# Reading a minibinder interface on the lactose PTS EIIB domain

The surface covered by this binder is built from a glycine-rich loop, a second loop carrying a proline and a glutamine, and the helices around them. It belongs to the PTS EIIB type-3 domain of the lactose-specific EIICB component from Lacticaseibacillus casei.

Target sequence: EVDVLVLCAGGGTSGILANALNKLSKERGLKLSAAARAYGQDMDLIKDMNMVILAPQMESMKGNLKKITDKYGVKLVTTTGRQYIELTNNGDMALDFVESNL

The binder is a 90-residue minibinder with three helices.

Starting sequence: SRELIKRKYAKLVKNNRKIFLRNLKEFEEVLKEALAAGDKKTTKIAAIFIKEMKDHMASIEQFQYDLNKKGTEELFDKAKKFVDFSDVNN

Co-folded model of the target and the binder:
């Protein structure tokens, strides 16, 4: 199973993306599960993930997050503003993004 | 030292403001495009993103104000963690 964690500032936008991924995963019978958290919330979850997607407003936290994800062998992927909106708005694009960054 | 932490946190605020303004411009452009196209789904999503970014930047600025004005040990402990968890190093 591919476990994805989406991190943003307040948890709202990451929740939209995680829901889009989970909905499409269920519809297509894929082995992918996404969770969403505000940065700093339940960060122990990172060690159990395959990938962390970082929302663009959290760019300043990238360096610290990379230290954590490298420690646990977790893939860290950052996003741009337009990219992040497009991913939340298009589940197919979000799934392709995850698969291409594994 | 406390003065070093204040300087590093001020740098963190500047970096986050730059990131915020860049992303805000992009999201406002997306919002404008979505409104012109009658794309209600994108309009709603862009508005949510804009609000989340504004709230995040406001909380960063409020923390800087509190750190500078109140200067409690707890606030400095939090500021050090924020600085250590960011890309701002001196």
């Amino acid at each position: 199973e591919v476990d994805v964690l989406v991190l943003c500032a307040g948890g709202g936008t990451s929740g939209i993306l995680a829901n889009a991924l989970n909905k499409l995963s269920k519809e297509r019978g894929l082995k992918l599960s996404a969770a969403a958290r505000a940065y700093g919330q339940d960060m122990d979850l990172i060690k159990d993930m395959n990938m962390v997607i970082l929302a663009p407003q959290m760019e300043s936290m990238k360096g610290n997050l990379k230290k954590i994800t490298d420690k646990y062998g977790v893939k860290l992927v950052t996003t741009t503003g337009r990219q992040y909106i497009e991913l939340t708005n298009n589940g197919d694009m979000a799934l392709d993004f995850v698969e291409s960054n594994l | 030292s406390r003065e070093l932490i204040k300087r590093k946190y001020a740098k963190l605020v500047k970096n986050n403001r730059k990131i915020f303004l860049r992303n805000l411009k992009e999201f406002e452009e997306v919002l404008k495009e979505a409104l012109a196209a009658g794309d209600k789904k994108t309009t709603k999503i862009a508005a949510i993103f804009i609000k989340e970014m504004k709230d995040h930047m406001a909380s960063i600025e409020q923390f800087q104000y509190d750190l500078n004005k109140k200067g409690t040990e707890e606030l400095f402990d939090k500021a050090k963690k924020f600085v250590d968890f960011s890309d701002v190093n001196n």

Every structure and outcome here is computed by a model, not measured in an assay. Each design is compared with the parent sequence, the best one so far, and its edits carry forward only if it ranks higher.

## Helices 1 and 2 and the binder's tail

Design 1 combines E26Q and D84Y. Binder E26, on helix 1, rests against target G81 and hydrogen bonds to the backbone there and at R82, while binder D84 only grazes target N64. As a result of the two edits, predicted affinity decreases. Q26 keeps the hydrogen bonds but loses the packing, and the new tyrosine finds no steady partner. A charged carboxylate may suit these backbone groups better than an amide, though the edits cannot be separated.

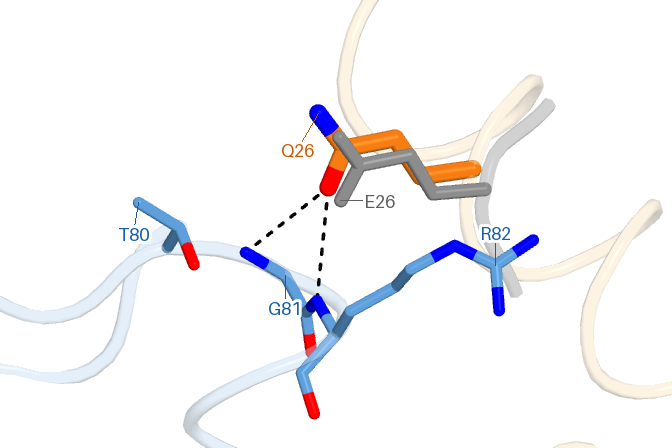
E26Q beside target T80, G81 and R82, with the old side chain gray, the new one orange and target residues blue. The close-ups each come from a single predicted structure, whose polar contacts are dashed; only those that persist from model to model count as bonds in the text.

Design 2 makes I48L on helix 2, where the isoleucine leans on target I16. Our model suggests that this edit does not affect recognition of the target. Leucine reaches the same residue, so the two similar hydrocarbon side chains appear interchangeable.

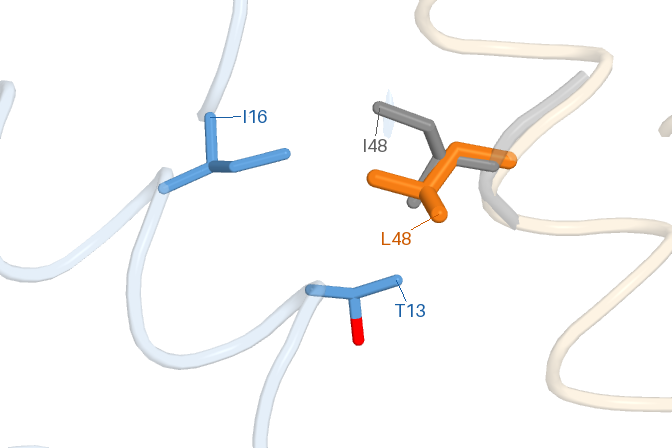
I48L with target T13 and I16.

Design 3 pairs K41S with D87F. Binder K41 lies against target N89 and bonds to its backbone, and binder D87, in the tail loop, hydrogen bonds to the backbone of target S60 and G63. With these edits, the binder is predicted to hold the target just as firmly. S41 still bonds to target N89, while F87 moves to target M43, D44, I46 and I68. That largely hydrophobic packing may compensate for the lost polar contacts.

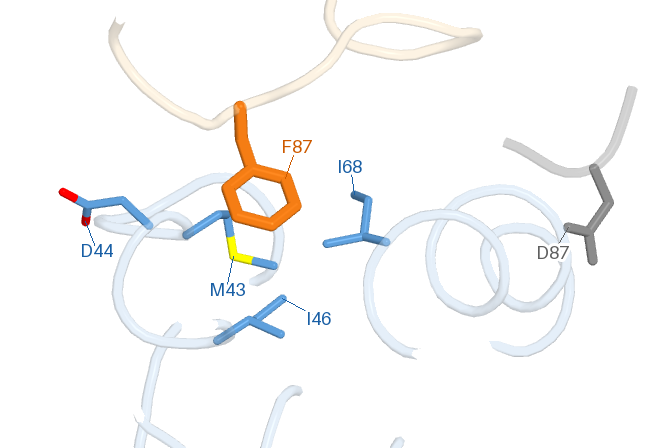
D87F among target M43, D44, I46 and I68, with the old binder laid onto the new pose.

## The target's loops and their surroundings

Design 4 carries N23W and E52I. Binder N23 hydrogen bonds to the backbone of target P56. Binder E52 reaches into the glycine-rich loop, bonding to the backbone of target G10, G11 and T13 and to the threonine side chain. The computed verdict is strongly detrimental. The model cannot place the binder with confidence, so there are no new contacts to read. Crowding at position 23 and lost polarity at position 52 are both plausible causes.

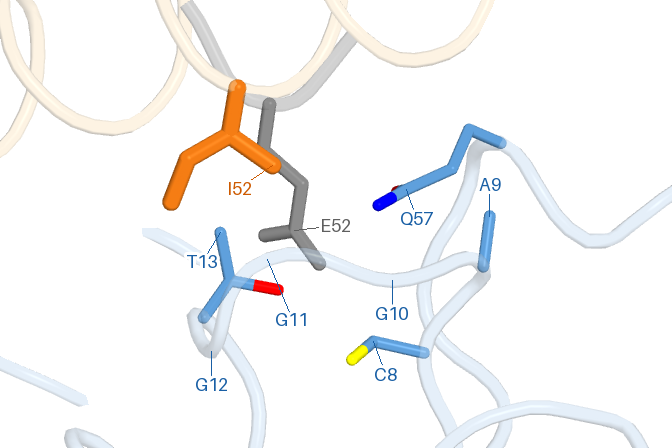
E52I at target residues C8 through T13, with target Q57.

Design 5 introduces V30H and D87S. Binder V30 sits against target R82 and I85, and D87 ties the tail to target S60 and G63. Compared with the parent sequence, the pair produces much looser predicted binding. H30 keeps both neighbors and adds a hydrogen bond to target R82, but S87 has no stable contact, and binder F49 shifts off target I85 and T88. These changes do not readily explain so large a drop.

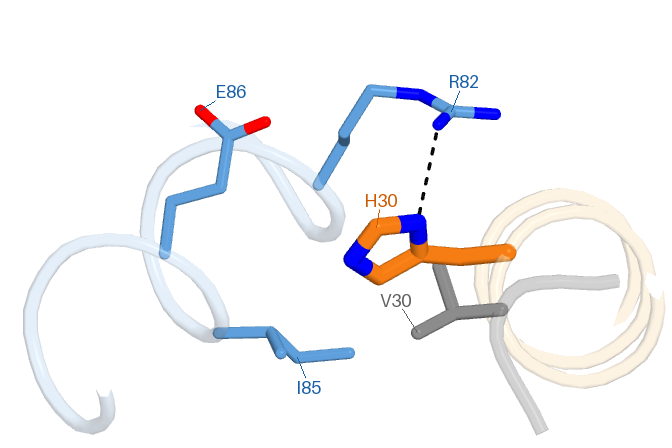
V30H facing target R82, I85 and E86.

Design 6 makes N23Y and M53Y. Binder N23 bonds to the backbone of target P56, and binder M53 just brushes target Q57. As a result of these edits, modelled affinity decreases. Yet both tyrosines make contacts: Y23 lies on target P56 and G81 and bonds to E59, and Y53 bonds to target Q57. Binder E52 meanwhile loses its bond to target G10. Fitting the rings may disturb the neighboring contacts, at a cost greater than anything they add.

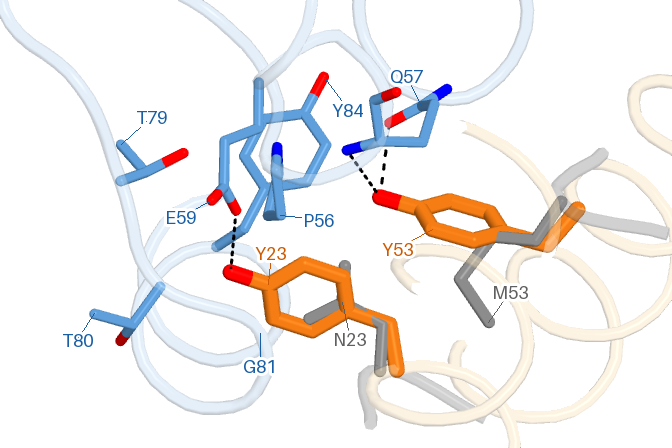
N23Y and M53Y around target P56, Q57, E59 and G81.

Design 7 joins H56W to D87H. Binder H56 touches target A9 and M58, while binder D87 bonds to target S60 and G63. Our model suggests that the pair leaves recognition essentially unchanged. W56 keeps its neighbors and extends to target M61, whereas H87 only skims target S60 and N64. A gain may offset a loss, or neither change may matter much.

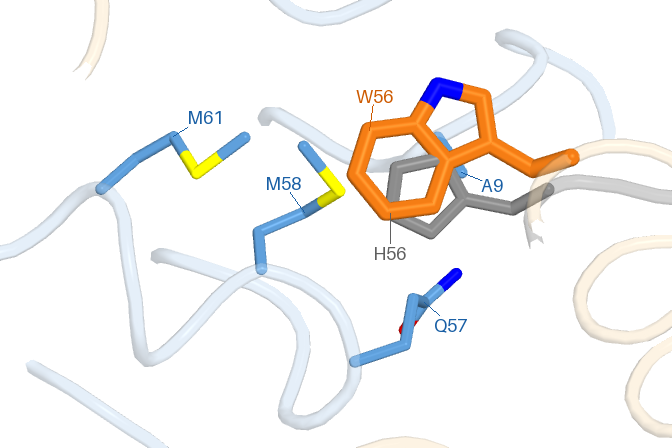
H56W with target A9, Q57, M58 and M61.

Design 8 combines E52L and S86Y. Binder E52 bonds into the glycine-rich loop, and binder S86 rests on target M61. With these edits, the binder is expected to hold the target less firmly. L52 retains only packing against target T13, and Y86 adds contact with target Y39. The whole pose shifts, and the salt bridge from binder R22 to target E59 breaks. Leucine's inability to hydrogen bond with the loop is a likely contributor, although the tyrosine could also move the binder.

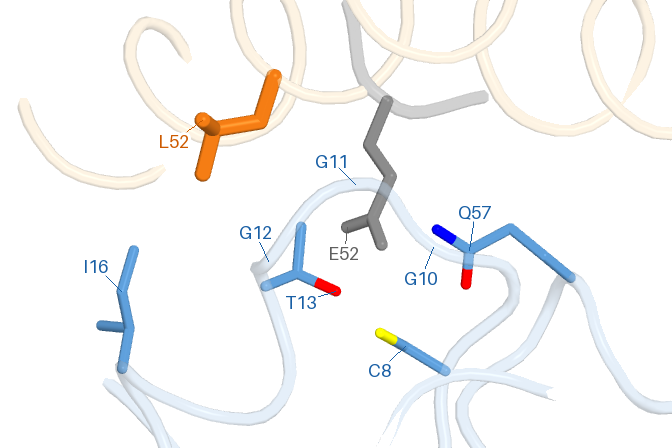
E52L beside target G10, G11, G12, T13 and I16.

## The rim of the interface

Design 9, still built on the starting sequence, pairs I48L with F85E. Binder I48 contacts target I16, and binder F85, on helix 3, lies loosely near target Y39, M61 and N64. The computed verdict is beneficial, and this design becomes the parent sequence. E85 settles against target N64, while L48 makes only light contact with target I16. Because I48L alone is neutral, F85E probably supplies the gain. A polar side chain may suit this edge better than a poorly packed ring.

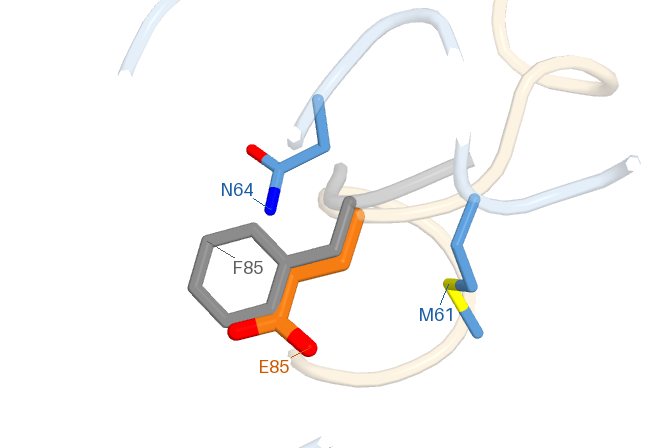
F85E next to target M61 and N64.

Design 10 makes E85Y, replacing the glutamate that rests on target N64. Compared with the parent sequence, this edit produces looser predicted binding. The tyrosine hovers near target Y39, M61 and N64, much as phenylalanine does. A hydroxyl on the ring seems no substitute for glutamate's charge or flexibility.

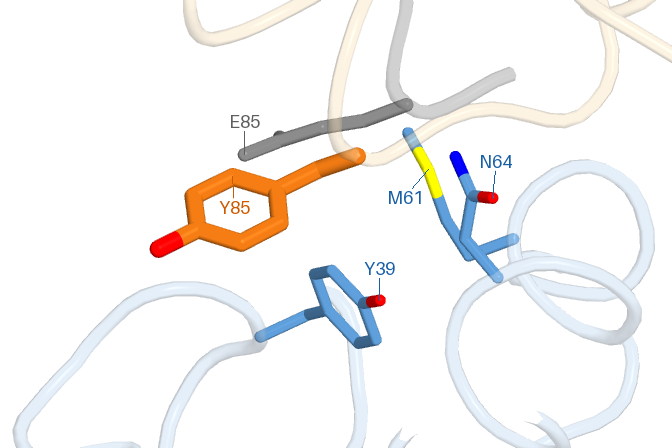
E85Y with target Y39, M61 and N64.

Design 11 makes R22Y, at the binder arginine that forms a salt bridge with target E59. As a result of the edit, predicted affinity decreases. Y22 finds no lasting contact, and nearby binder E26 loses its bond to target G81. The charge pair probably helps seat helix 1, a role the neutral ring cannot fill.

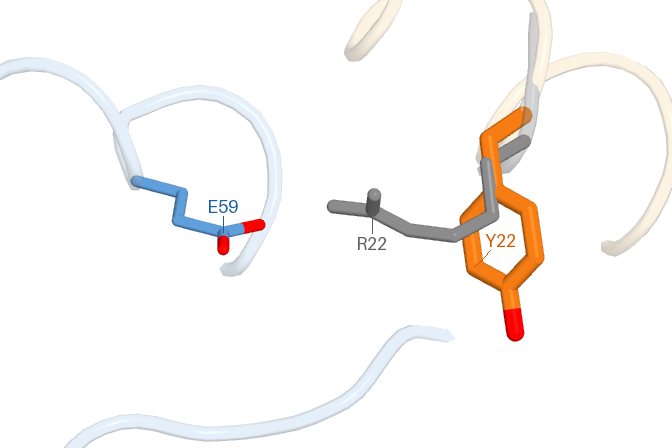
R22Y opposite target E59.

Design 12 carries N15L and T42L. Binder N15 scarcely reaches target S60, and binder T42 hydrogen bonds to target N89. Our model suggests that the pair enhances recognition of the target, so both edits join the parent sequence. L15 now lies against target S60, and L42 trades the hydrogen bond for packing against target N89. Even polar residues offer surface for a leucine to cover, which may explain the gain, but neither edit can be credited alone.

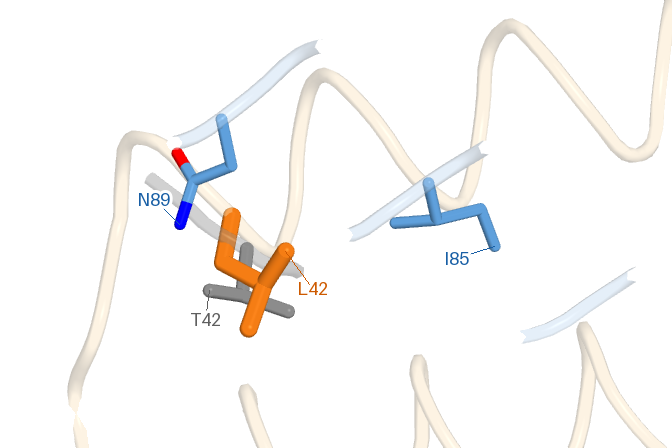
T42L with target I85 and N89.

## The center of the interface

Design 13 introduces I19N and F49N. Binder I19 contacts target Q57, E59 and S60, and binder F49 nestles among target T13, Y84, I85 and T88. With both edits, the binder is predicted to hold the target just as firmly. N19 keeps only target E59, while N49 touches target T13 and I85 and hydrogen bonds to T88. That bond may repay some lost packing, though the contacts do not fully explain the tolerance.

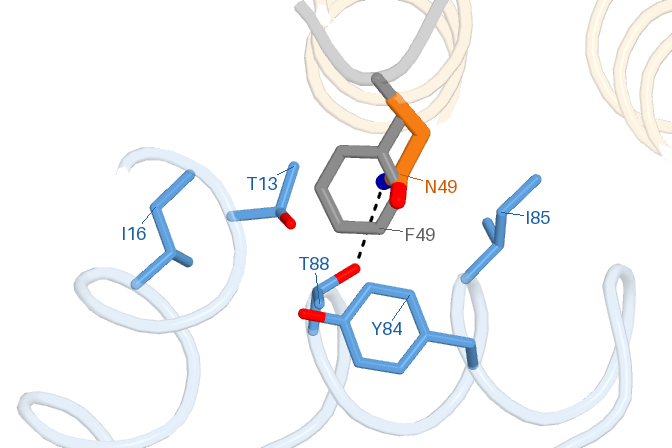
F49N among target T13, I16, Y84, I85 and T88.

Design 14 makes F27A, where the binder's ring presses against target G81 and I85. The computed verdict is beneficial, and the edit is carried into the parent sequence. Alanine hardly reaches target I85, but its neighbors gain: binder N23 now touches and bonds to target G81, and binder E26 bonds to target T80. A few contacts elsewhere are lost. The likely lesson is that a bulky side chain can touch the target while keeping its own helix from seating closely.

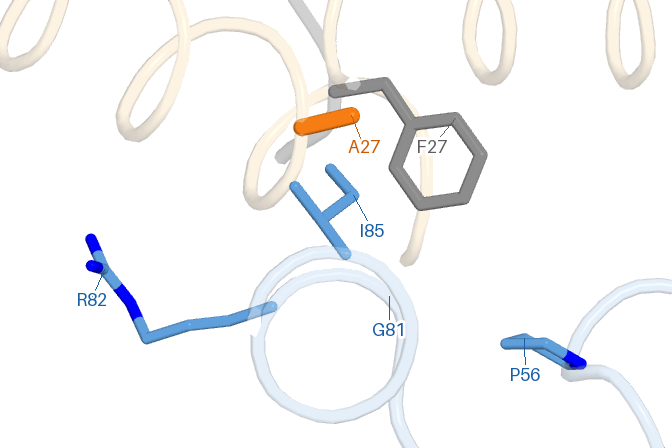
F27A facing target P56, G81, R82 and I85.

Design 15 makes E52H. In this parent sequence, binder E52 touches target G11 and hydrogen bonds to G12 and T13. Compared with that parent, the edit produces equivalent predicted binding. H52 lies against target G11 and G12 without those bonds, so the carboxylate is dispensable here. A polar ring may suit the loop better than isoleucine or leucine, though those appear only in paired edits on an earlier parent.

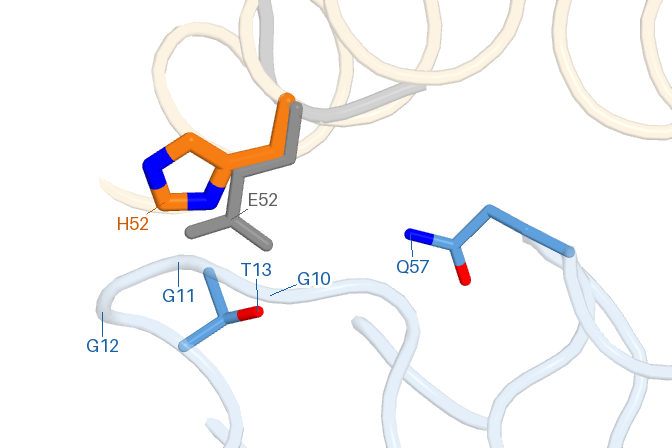
E52H at target G10 through T13, with target Q57.

## Around target R82 and back toward the loops

Design 16 combines V30Y and K41P. Binder V30 contacts target R82 and I85, and binder K41 touches and bonds to target N89. With these edits made, predicted affinity holds. Y30 keeps both neighbors and adds target E86, while P41 nearly loses touch with target N89. Position 30 apparently has room for a ring, so size alone is unlikely to explain design 5.

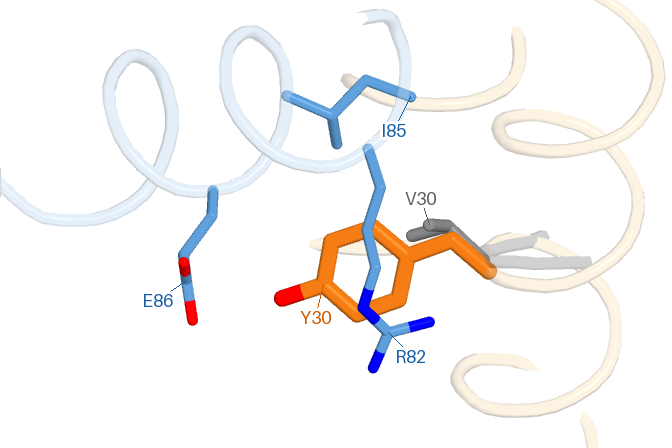
V30Y beside target R82, I85 and E86.

Design 17 pairs N23I with E33S. Binder N23 bonds to the backbone of target P56 and G81, and binder E33 forms a salt bridge with target R82. Our model suggests that the pair does not affect recognition. I23 rests against target P56, and S33 has no steady partner. Since isoleucine is tolerated while designs with tryptophan or tyrosine fare worse, modest size may matter more than hydrogen bonding at position 23.

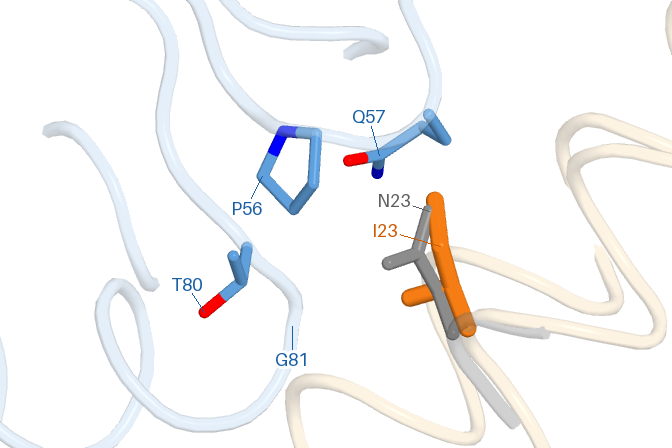
N23I with target P56, Q57, T80 and G81.

Design 18 makes E33Y alone, again replacing the glutamate paired with target R82. With this edit, the binder is expected to hold the target just as firmly. The tyrosine makes no stable contact, so this salt bridge seems to add little, perhaps because binder E29 also pairs with that arginine.

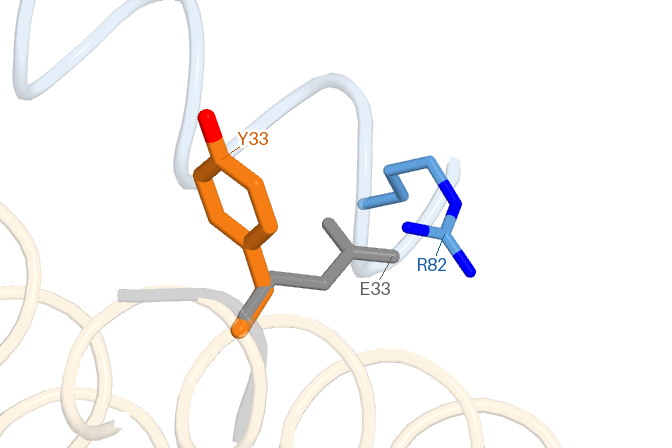
E33Y opposite target R82.

Design 19 makes H56Y, where the binder's histidine now touches target A9 and Q57. The computed verdict is inconsequential. Y56 keeps both contacts and adds target M58. Together with the tryptophan of design 7, this suggests a site that accepts several rings without rewarding extra size.

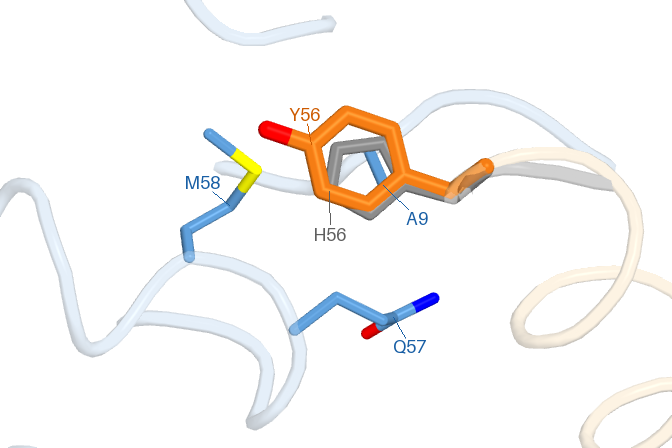
H56Y with target A9, Q57 and M58.

## The interface as a whole

The best of the series is design 14, which carries N15L, F27A, T42L, I48L and F85E. It ranks far above the start in predicted binding, and its interface is modelled with confidence.

Final sequence: SRELIKRKYAKLVKLNRKIFLRNLKEAEEVLKEALAAGDKKLTKIAALFIKEMKDHMASIEQFQYDLNKKGTEELFDKAKKFVDESDVNN

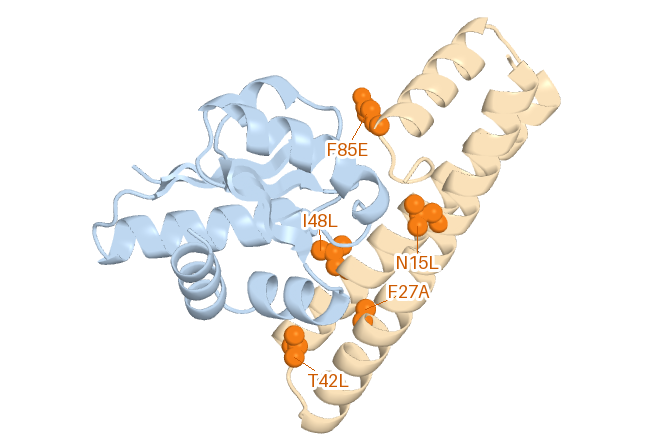
The whole final complex, with the target pale blue, the binder pale orange and side chains that differ from the start as orange spheres.

On the binder's helix 1, the predictions favor a small side chain at position 27, an arginine at 22 to meet target E59, and probably a glutamate at 26 for the backbone of target G81 and R82. On helix 2, they favor a polar residue, glutamate or histidine, at position 52 against the glycine-rich loop. At the rim, they favor glutamate at binder position 85, near target Y39 and N64, and leucines at positions 15 and 42, taken as a pair.

Binder positions 19, 33, 41, 48, 49 and 56 tolerate the replacements tried, while the evidence at 30 and 87 is mixed. The predictions disfavor aromatic rings at binder positions 22, 27 and 85. Less certainly, because the edits come in pairs, they also argue against large rings at 23, aliphatic side chains at 52, and V30H combined with D87S.